Scientist: Let's begin with the surface the binder covers. The target is a DUF2007 domain-containing protein from Bacteroidota, and the binder is a nanobody lying across one face of a helix, the edge of a neighboring strand and the tail of the chain. Both are numbered sequentially from the first residue shown.
Target sequence: MESDWQVVYSTDKEYIAEMIKALLEDNEMDAFIMNKKDSFYVTIGDIEIYVKRDDLLKAKLLINNSGFE
Starting binder sequence: EVQLVESGGGLVQPGGSLRLSCAASGFTVGNYLMSWVRQAPGKGLEWVSYILPRSDRANYADSVKGRFTISRDNSKNTLYLQMNSLRAEDTASYYCARVSLVLEAFDVWGQGTLVTVSS

This is the structural model for those sequences.
Amino acid sequence: MESDWQVVYSTDKEYIAEMIKALLEDNEMDAFIMNKKDSFYVTIGDIEIYVKRDDLLKAKLLINNSGFE
Amino acid sequence: EVQLVESGGGLVQPGGSLRLSCAASGFTVGNYLMSWVRQAPGKGLEWVSYILPRSDRANYADSVKGRFTISRDNSKNTLYLQMNSLRAEDTASYYCARVSLVLEAFDVWGQGTLVTVSS
């Protein structure tokens, strides 16, 4: 119905989150990063990558199969 | 068996250029997320650049953006880093590495090649 954003991956490593976002976008999926560390005064916690609900399964499969042999 | 071998390092003056090569064996470099990382003397690892699998889409650390270009040649199974406008702070051992997103780690990397930028 509406665009509903779901967390597909969570990490404490910013470079991993950026790589995942780039990978998803290169495979024609909209994605964005939310750094939940910045929602508190002390930066602790996870960086989350969001995709649209309809892309969730495809995105999870793509991340888990990051080597393509 | 899986192997990465870097070459092309050396001594270069500030403002100069080098092209590093990374020959892969045991896997197809074009099918993997590949990265260059570096380690300056006495420092930790610093990510430099990555290139997406089956794509020319790449990204760079702010410190090298506009000066370095990552690429690969799938017919030679080789990854490259073109380094231009080199600065003293680029002095480091440079490693090519294969990224595993699931492990959140570099799961294959080589012995490195030393780049020294000095007058």
């Amino acid at each position: 119905m509406e665009s509903d954003w779901q967390v597909v991956y969570s990490t404490d490593k910013e470079y991993i989150a950026e790589m995942i976002k780039a990978l998803l976008e290169d495979n024609e999926m909209d994605a964005f990063i939310m750094n939940k560390k910045d929602s508190f005064y002390v930066t602790i916690g996870d960086i989350e990558i969001y995709v649209k609900r309809d892309d969730l399964l495809k995105a999870k499969l793509l991340i888990n199969n990051s080597g393509f042999e | 068996e899986v192997q990465l071998v870097e070459s092309g390092g050396g001594l270069v003056q500030p403002g100069g250029s080098l092209r590093l090569s990374c020959a892969a064996s045991g896997f197809t470099v074009g099918n993997y997320l590949m990265s260059w990382v570096r380690q300056a003397p006495g420092k930790g690892l610093e990510w430099v650049s990555y290139i997406l699998p089956r794509s020319d889409r790449a990204n760079y650390a702010d410190s090298v953006k506009g000066r370095f270009t990552i690429s690969r040649d799938n017919s030679k199974n080789t990854l490259y880093l073109q380094m231009n406008s080199l600065r003293a702070e680029d002095t480091a051992s440079y490693y090519c590495a294969r990224v595993s997103l699931v492990l959140e780690a570099f799961d294959v990397w080589g012995q490195g090649t030393l780049v020294t930028v000095s007058s």
Which residues matter there?

Colleague: The target's helix offers an oily stripe, I16, M19, I20, A22 and L23, bordered by acids E18, E25 and D26. Beside it are strand residues Y9 and T11, the positive K13, and the tail, S66 to E69. In the starting design, the binder's L33, L52 and L101 cover the oily stripe. Y50 and N59 hydrogen-bond to E18, S55 to D26, and E104 forms a salt bridge with K13. The structures and the effects on binding are all a model's plausible estimates; nothing here is measured.

Scientist: Trial 1 is T28→S, in CDR1. T28 only grazes the target's E69. Does the swap matter?

Colleague: Hardly. The variant ranks about level with the starting design in the predictions, so the start remains the best design so far. S28 grazes E69 just as T28 does. Both side chains are small and carry a hydroxyl, which probably explains the lack of change at this outer edge.

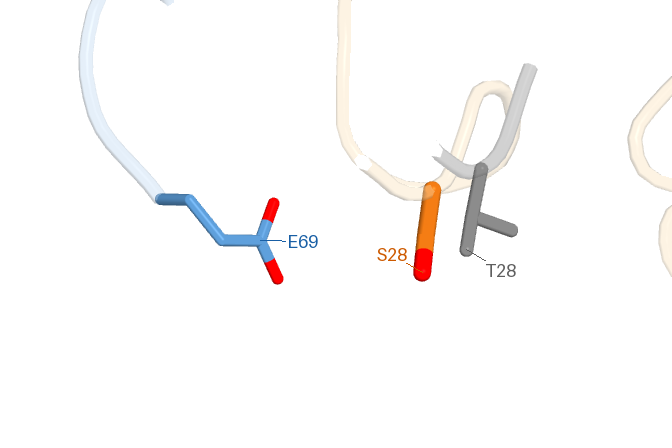
Close-up of T28→S near the target's E69, with the old side chain in gray, the new one in orange and the target in blue. Here and below, any dashes link polar atoms that lie close in one sampled model; the description keeps to bonds found in a majority of the models.

Scientist: Trial 2 joins two CDR2 mutations, P53→M + R57→F, on the starting design. P53 lies against L23 of the target. R57 rests on A22 and forms a salt bridge with E25. What happens?

Colleague: Again the computed ranking is essentially unchanged, and the pair is not carried forward. M53 reaches S66 as well as L23, while F57 keeps A22 but gives up the charge pairing with E25. Elsewhere, the binder's L101 loses its contact with I16. Perhaps the added oily contact and the lost salt bridge roughly offset each other, though the two mutations can't be separated.

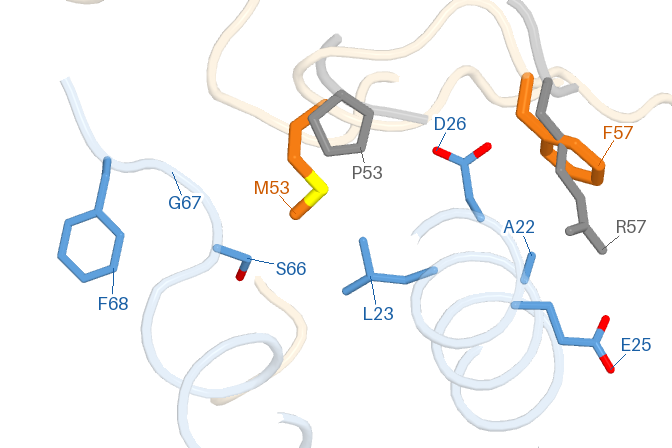
Close-up of P53→M + R57→F, with the target's A22, L23, E25, D26, S66, G67 and F68.

Scientist: Trial 3 moves to CDR3, with L101→R + E104→D on the starting design. L101 sits among I16, M19, I20 and S66, and its backbone hydrogen-bonds to Y9. E104 hydrogen-bonds to Y9 and T11, touches I16 and pairs with K13, although D12, another acid, is close by. Can the loop take both?

Colleague: The pair is computed to be strongly unfavorable, and the starting design stays the best so far. The model can't place this variant reliably, so there are no new contacts to interpret. A likely problem is the positive, polar arginine where leucine met oily residues, but this trial alone doesn't clear E104→D.

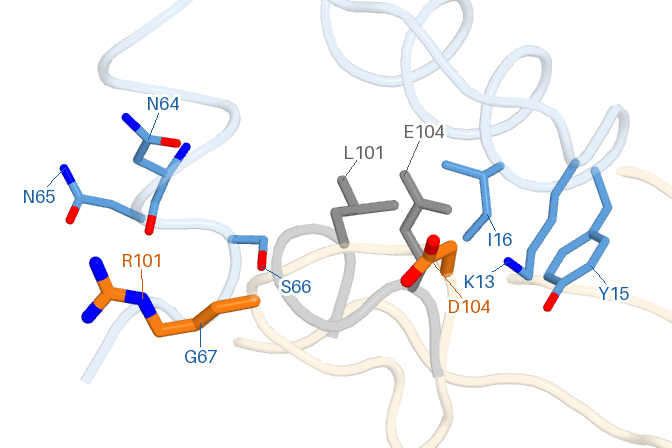
Close-up of L101→R + E104→D, laid onto the earlier design's pose, with the target's K13, Y15, I16, N64, N65, S66 and G67.

Scientist: Trial 4 is a single CDR3 mutation, V102→A, on the starting design. V102 lies against the target's N64. Does trimming it cost anything?

Colleague: On the contrary, the modelled interface improves, and V102→A is carried forward. A102 makes only light contact with Y9, I63, N64 and S66. Around it, though, the binder's R54 now meets F68, and the backbone of L101 adds a hydrogen bond to S66. Y32 loses G67 and V99 loses M19. The smaller side chain may let the loop settle differently against the target.

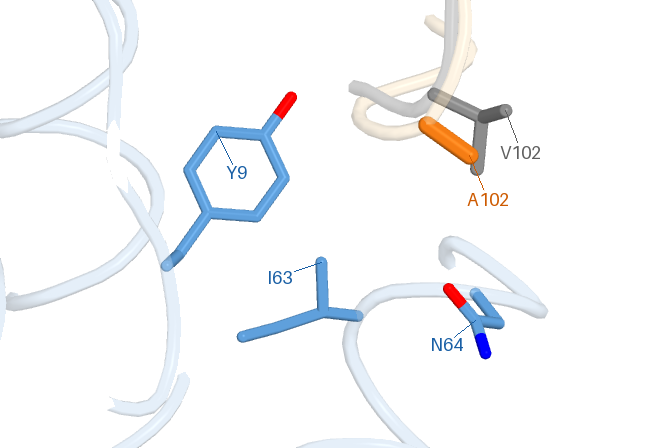
Close-up of V102→A, with the target's Y9, I63 and N64.

Scientist: Trial 5 puts L52→I + S55→I on the best design so far, which now has A102. Both are in CDR2. L52 touches A22, L23 and D26, and S55 hydrogen-bonds to D26. Is isoleucine acceptable at both?

Colleague: Predicted affinity is far lower, so neither mutation is kept. The binding pose becomes unreliable, which leaves no new contacts to read. Isoleucine has no group to replace the serine's hydrogen bond to D26, and that may contribute. How much of the loss comes from L52→I stays open.

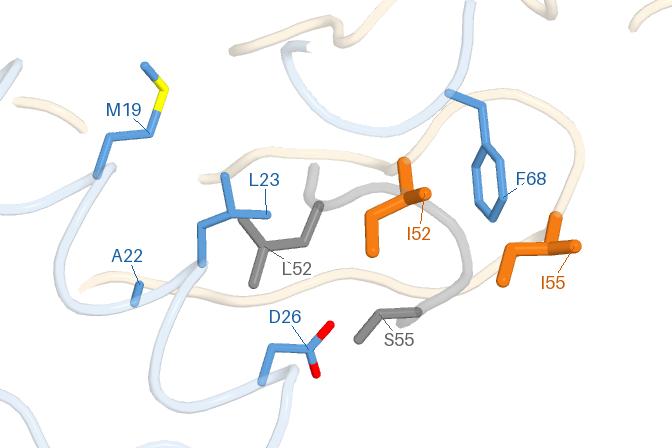
Close-up of L52→I + S55→I, with the target's M19, A22, L23, D26 and F68.

Scientist: Trial 6 returns to CDR3 with L103→Q + E104→D on the A102 design. L103 has no steady contact with the target. E104 still hydrogen-bonds to Y9 and T11, touches I16 and pairs with K13.

Colleague: This pair ranks higher in the predictions, and both mutations are carried forward. D104 keeps the hydrogen bonds and the salt bridge but drops I16, while Q103 still makes no steady contact. V99 regains M19, A102 now rests on N64, and F106 meets Y15; L101 gives up M19. Aspartate is shorter but has the same negative charge, which probably explains why K13 stays paired. The gain can't be assigned to either mutation.

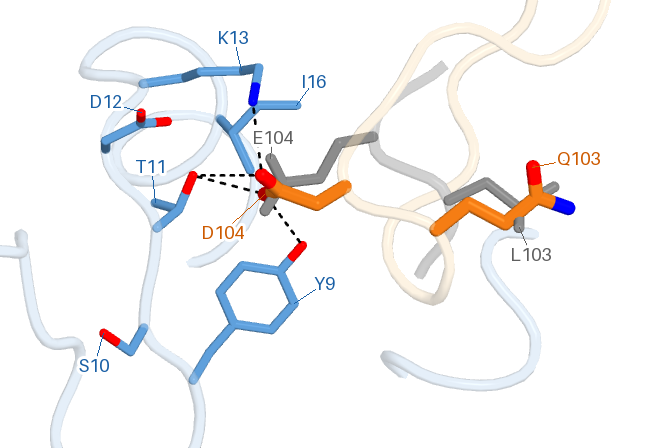
Close-up of L103→Q + E104→D, with the target's Y9, S10, T11, D12, K13 and I16.

Scientist: Trial 7 is V99→H on the best design so far, with A102, Q103 and D104. V99, in CDR3, lies against M19 on the target's helix. Would a histidine fit there?

Colleague: It is computed to be favorable, and H99 joins the best design so far. H99 still covers M19. Nearby, L33 gains contact with S66 and a hydrogen bond between the two backbones, and L101 touches Y9. In exchange, W47 leaves M19, Y50 leaves A22 and D104 no longer rests on Y9. Histidine's larger aromatic ring can plausibly cover a methionine as well as valine does, but the contacts don't show which change matters most.

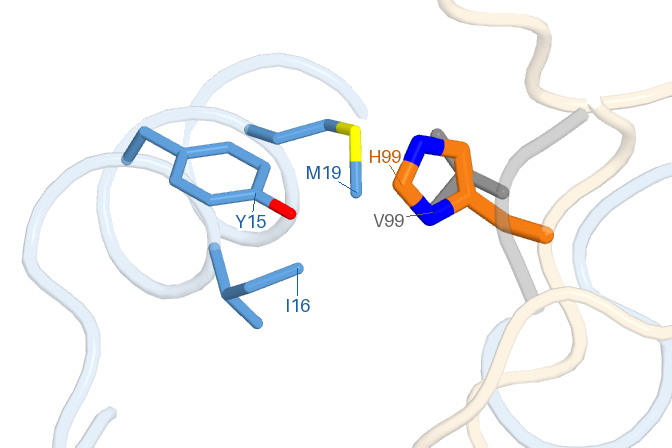
Close-up of V99→H, with the target's Y15, I16 and M19.

Scientist: Trial 8 adds A58→S + S100→N to the H99 design. A58, in CDR2, has no steady contact with the target, and S100, in CDR3, only brushes S66. Can such peripheral positions matter?

Colleague: Predicted affinity is higher, and both mutations are carried forward. S58 still makes no steady contact, while N100 lightly touches N64 as well as S66. Y50 also gains contact with E18. These small changes don't really explain the gain, and the trial doesn't say which mutation brings it.

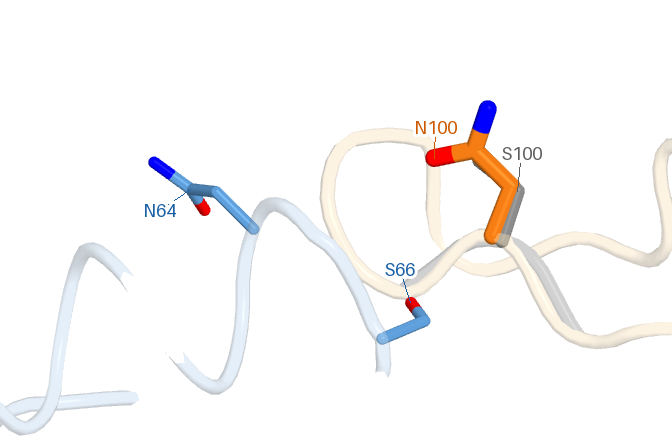
Close-up of S100→N, with the target's N64 and S66.

Scientist: Trial 9 tests L33→R + A102→G on the best design so far, which now includes S58 and N100. L33, in CDR1, touches M19, L23 and S66 and shares a backbone-to-backbone hydrogen bond with S66. A102 rests on N64.

Colleague: The modelled interface deteriorates badly, so L33 and A102 stay. No dependable pose emerges. Putting arginine's charge beside M19 and L23 is a plausible cause, but glycine arrives with it, so its own effect is unknown.

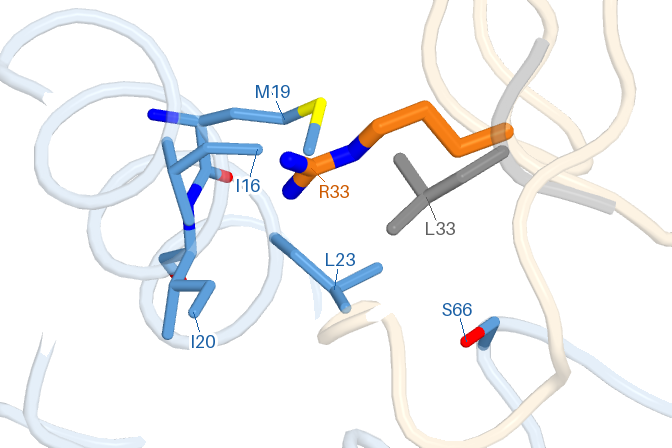
Close-up of L33→R, laid onto the earlier design's pose, with the target's I16, M19, I20, L23 and S66.

Scientist: Trial 10 stays in CDR1, with N31→V + Y32→N on the same best design. N31 lies against F68, with a hydrogen bond between their backbones. Y32 skims N65, S66, G67 and E69. Does the target's tail accept the change?

Colleague: This one ranks lower, a plain loss rather than a large one, and the pair is dropped. V31 shifts its backbone hydrogen bond and contact to G67. The side chain of N32 hydrogen-bonds to the backbone of F68, and R98 also reaches F68. Against those gains, L33 loses S66 and Y50 loses its hydrogen bond to E18. The losses at these more central positions may outweigh the new tail contacts.

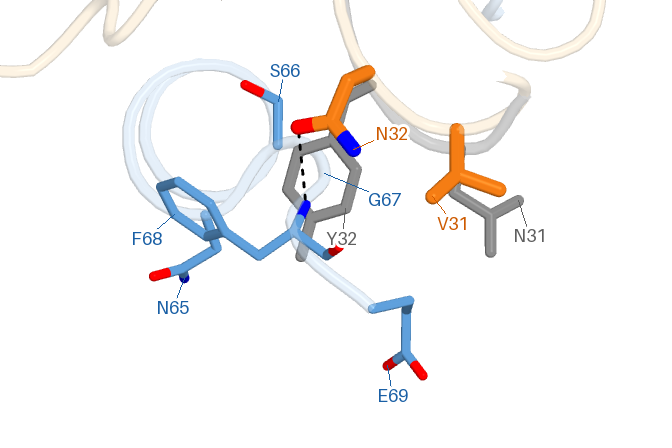
Close-up of N31→V + Y32→N, with the target's N65, S66, G67, F68 and E69.

Scientist: Trial 11 combines Y32→D in CDR1 with L52→A in CDR2, on the same best design. Y32 makes the same light tail contacts, and L52 covers A22, L23 and D26.

Colleague: Together they are computed to be strongly unfavorable, and the best design so far is unchanged. The binder shifts on the target, and neither D32 nor A52 has a steady contact. L45 and W47 pick up contacts with Y15, E18 and M19, but hydrogen bonds from N31, L33 and Y50 disappear. Alanine is probably too small to replace leucine's oily cover, although D32 may share the blame.

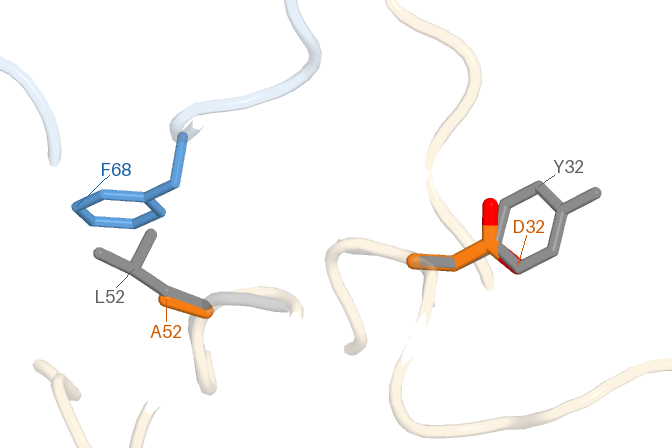
Close-up of Y32→D + L52→A, with the old binder laid onto the new pose and the target's F68 drawn.

Scientist: Trial 12 pairs V29→F in CDR1 with D104→E in CDR3. V29 has no steady contact with the target, and in the best design so far D104 only lightly touches Y9, T11 and K13. Could a longer acid reach better?

Colleague: E104 does rest on Y9, yet predicted affinity is much lower, and neither mutation is kept. F29 still makes no steady contact. N31 and Y32 shift toward G67, and L33 loses both its contact and its hydrogen bond with S66. That loss may matter, but the contacts don't reveal which mutation causes it. The starting design also has E104, so glutamate isn't plainly excluded.

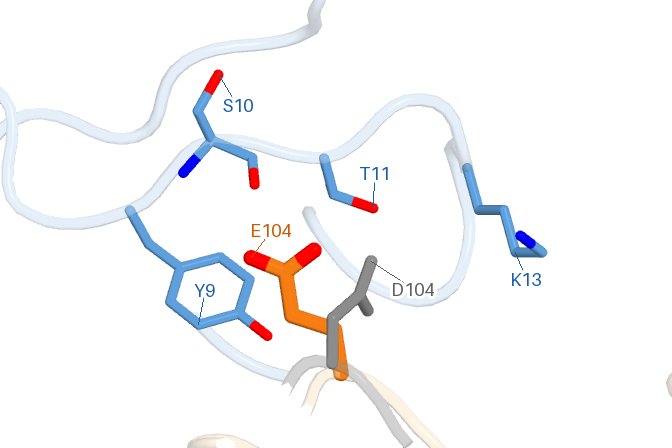
Close-up of D104→E, with the target's Y9, S10, T11 and K13.

Scientist: Trial 13 is Y50→V alone, in CDR2. Y50 hydrogen-bonds to E18 and lies against E18 and M19. Is an oily residue enough?

Colleague: Apparently not: the variant ranks far lower in the predictions, and Y50 stays. The model gives no trustworthy placement. Valine lacks both the hydroxyl and the broad ring, so it can't replace tyrosine's combined polar and oily contact, which is the likely reason.

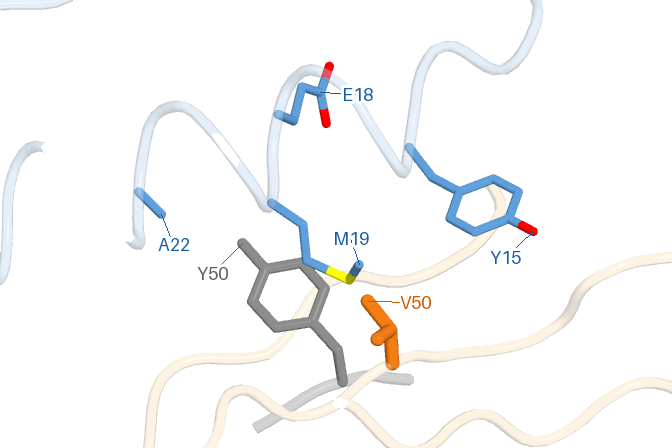
Close-up of Y50→V, with the target's Y15, E18, M19 and A22.

Scientist: Trial 14 is L33→H alone, on the same best design. L33 still touches M19, L23 and S66 and hydrogen-bonds to S66 through the backbone. Histidine is milder than arginine; does it pass?

Colleague: No, the modelled interface deteriorates greatly, and L33 is retained. H33 keeps M19 and L23 but loses both links to S66. Y32 gains contacts with G67, while L52 loses L23 and D26. The more polar ring probably suits this oily site less well than leucine.

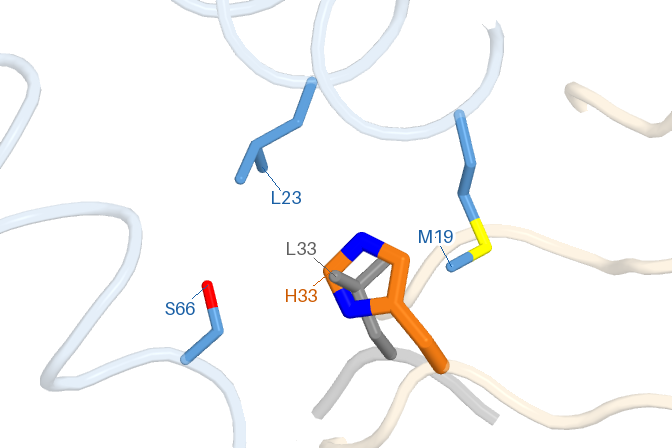
Close-up of L33→H, with the target's M19, L23 and S66.

Scientist: Trial 15 is L52→R alone. L52 covers A22 and L23 and also touches D26. Could a positive charge use that acid?

Colleague: It does, since R52 forms a salt bridge with D26 and touches M19. Even so, predicted affinity is far lower, and L52 stays. Contact with A22 and L23 is gone, and L33 again loses S66. New contacts from Y50, H99 and D104 don't rescue the variant. One salt bridge seems a poor trade for leucine's oily cover.

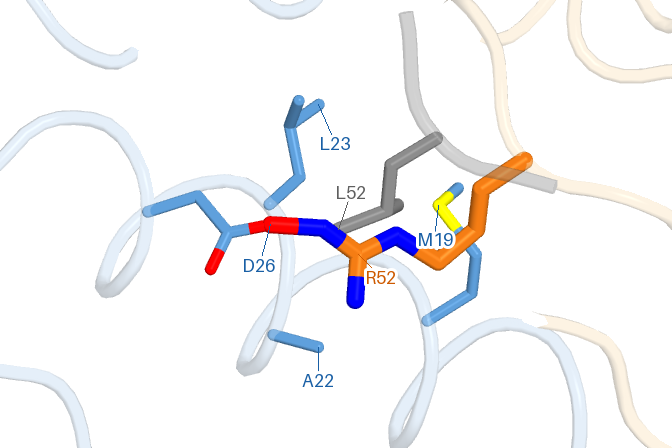
Close-up of L52→R, with the target's M19, A22, L23 and D26.

Scientist: Trial 16 is L101→F alone, in CDR3. L101 touches Y9, I16, M19, I20 and I63, and its backbone hydrogen-bonds to Y9 and S66. Does a larger oily residue fit?

Colleague: It is computed to be strongly unfavorable, and L101 is kept. The variant has no reliable pose. Phenylalanine is oily too, so its greater size and different shape are the likelier problem in such a crowded spot.

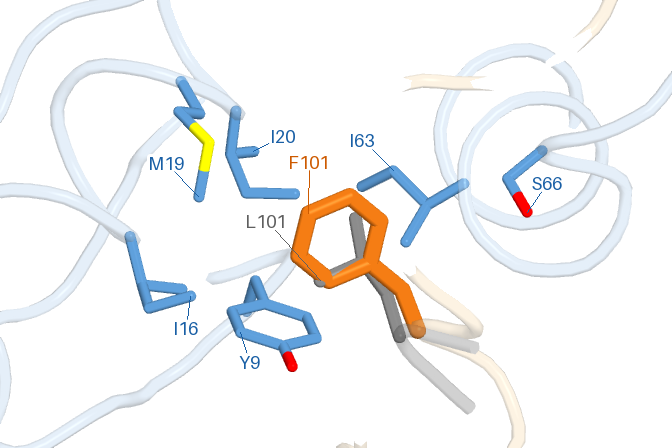
Close-up of L101→F, with the target's Y9, I16, M19, I20, I63 and S66.

Scientist: Which design stands at the end?

Colleague: The one from trial 8. It carries V99→H, V102→A, L103→Q, E104→D, A58→S and S100→N, and it ranks far higher than the start in the predictions, with a confidently modelled interface.
Final binder sequence: EVQLVESGGGLVQPGGSLRLSCAASGFTVGNYLMSWVRQAPGKGLEWVSYILPRSDRSNYADSVKGRFTISRDNSKNTLYLQMNSLRAEDTASYYCARHNLAQDAFDVWGQGTLVTVSS

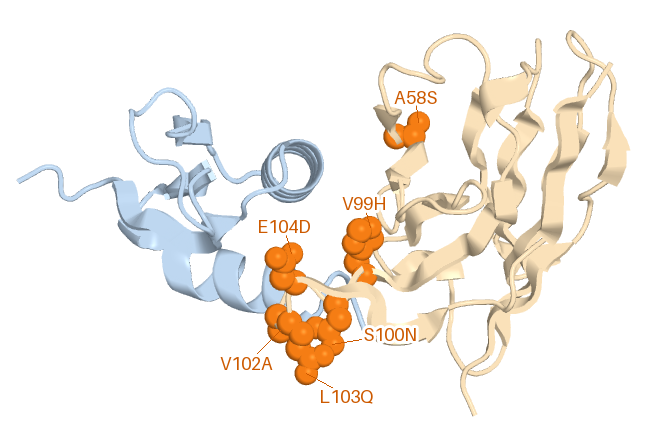
The whole final complex, with the target in pale blue, the binder in pale orange and the side chains that differ from the start as orange spheres.

Scientist: So what does this target want from a binder?

Colleague: The predictions favor leucine at three positions facing the helix. At 101, phenylalanine alone fails, as does arginine paired with E104→D. At 33, histidine alone fails, as does arginine alongside A102→G. At 52, arginine alone fails, and alanine and isoleucine fail in pairs. Avoid charge there, and don't assume another oily residue will do.

Position 50 favors tyrosine, which both hydrogen-bonds to E18 and covers M19; valine does neither job well enough. S55 and N59 also hydrogen-bond to the helix's acids, so polar side chains make sense there, but S55→I is tried only with L52→I, and N59 is never changed.

In CDR3, alanine is favored over valine at 102, and histidine over valine at 99. An acid at 104 suits K13, though the trials don't settle whether aspartate or glutamate is better. Near the tail, keeping N31 and Y32 is the safer choice, since changing both together is unfavorable. Position 28 tolerates serine, and 53 and 57 tolerate their paired change, so the edge looks more forgiving than the center. The gain from S58 and N100 is worth keeping, but its cause remains unexplained.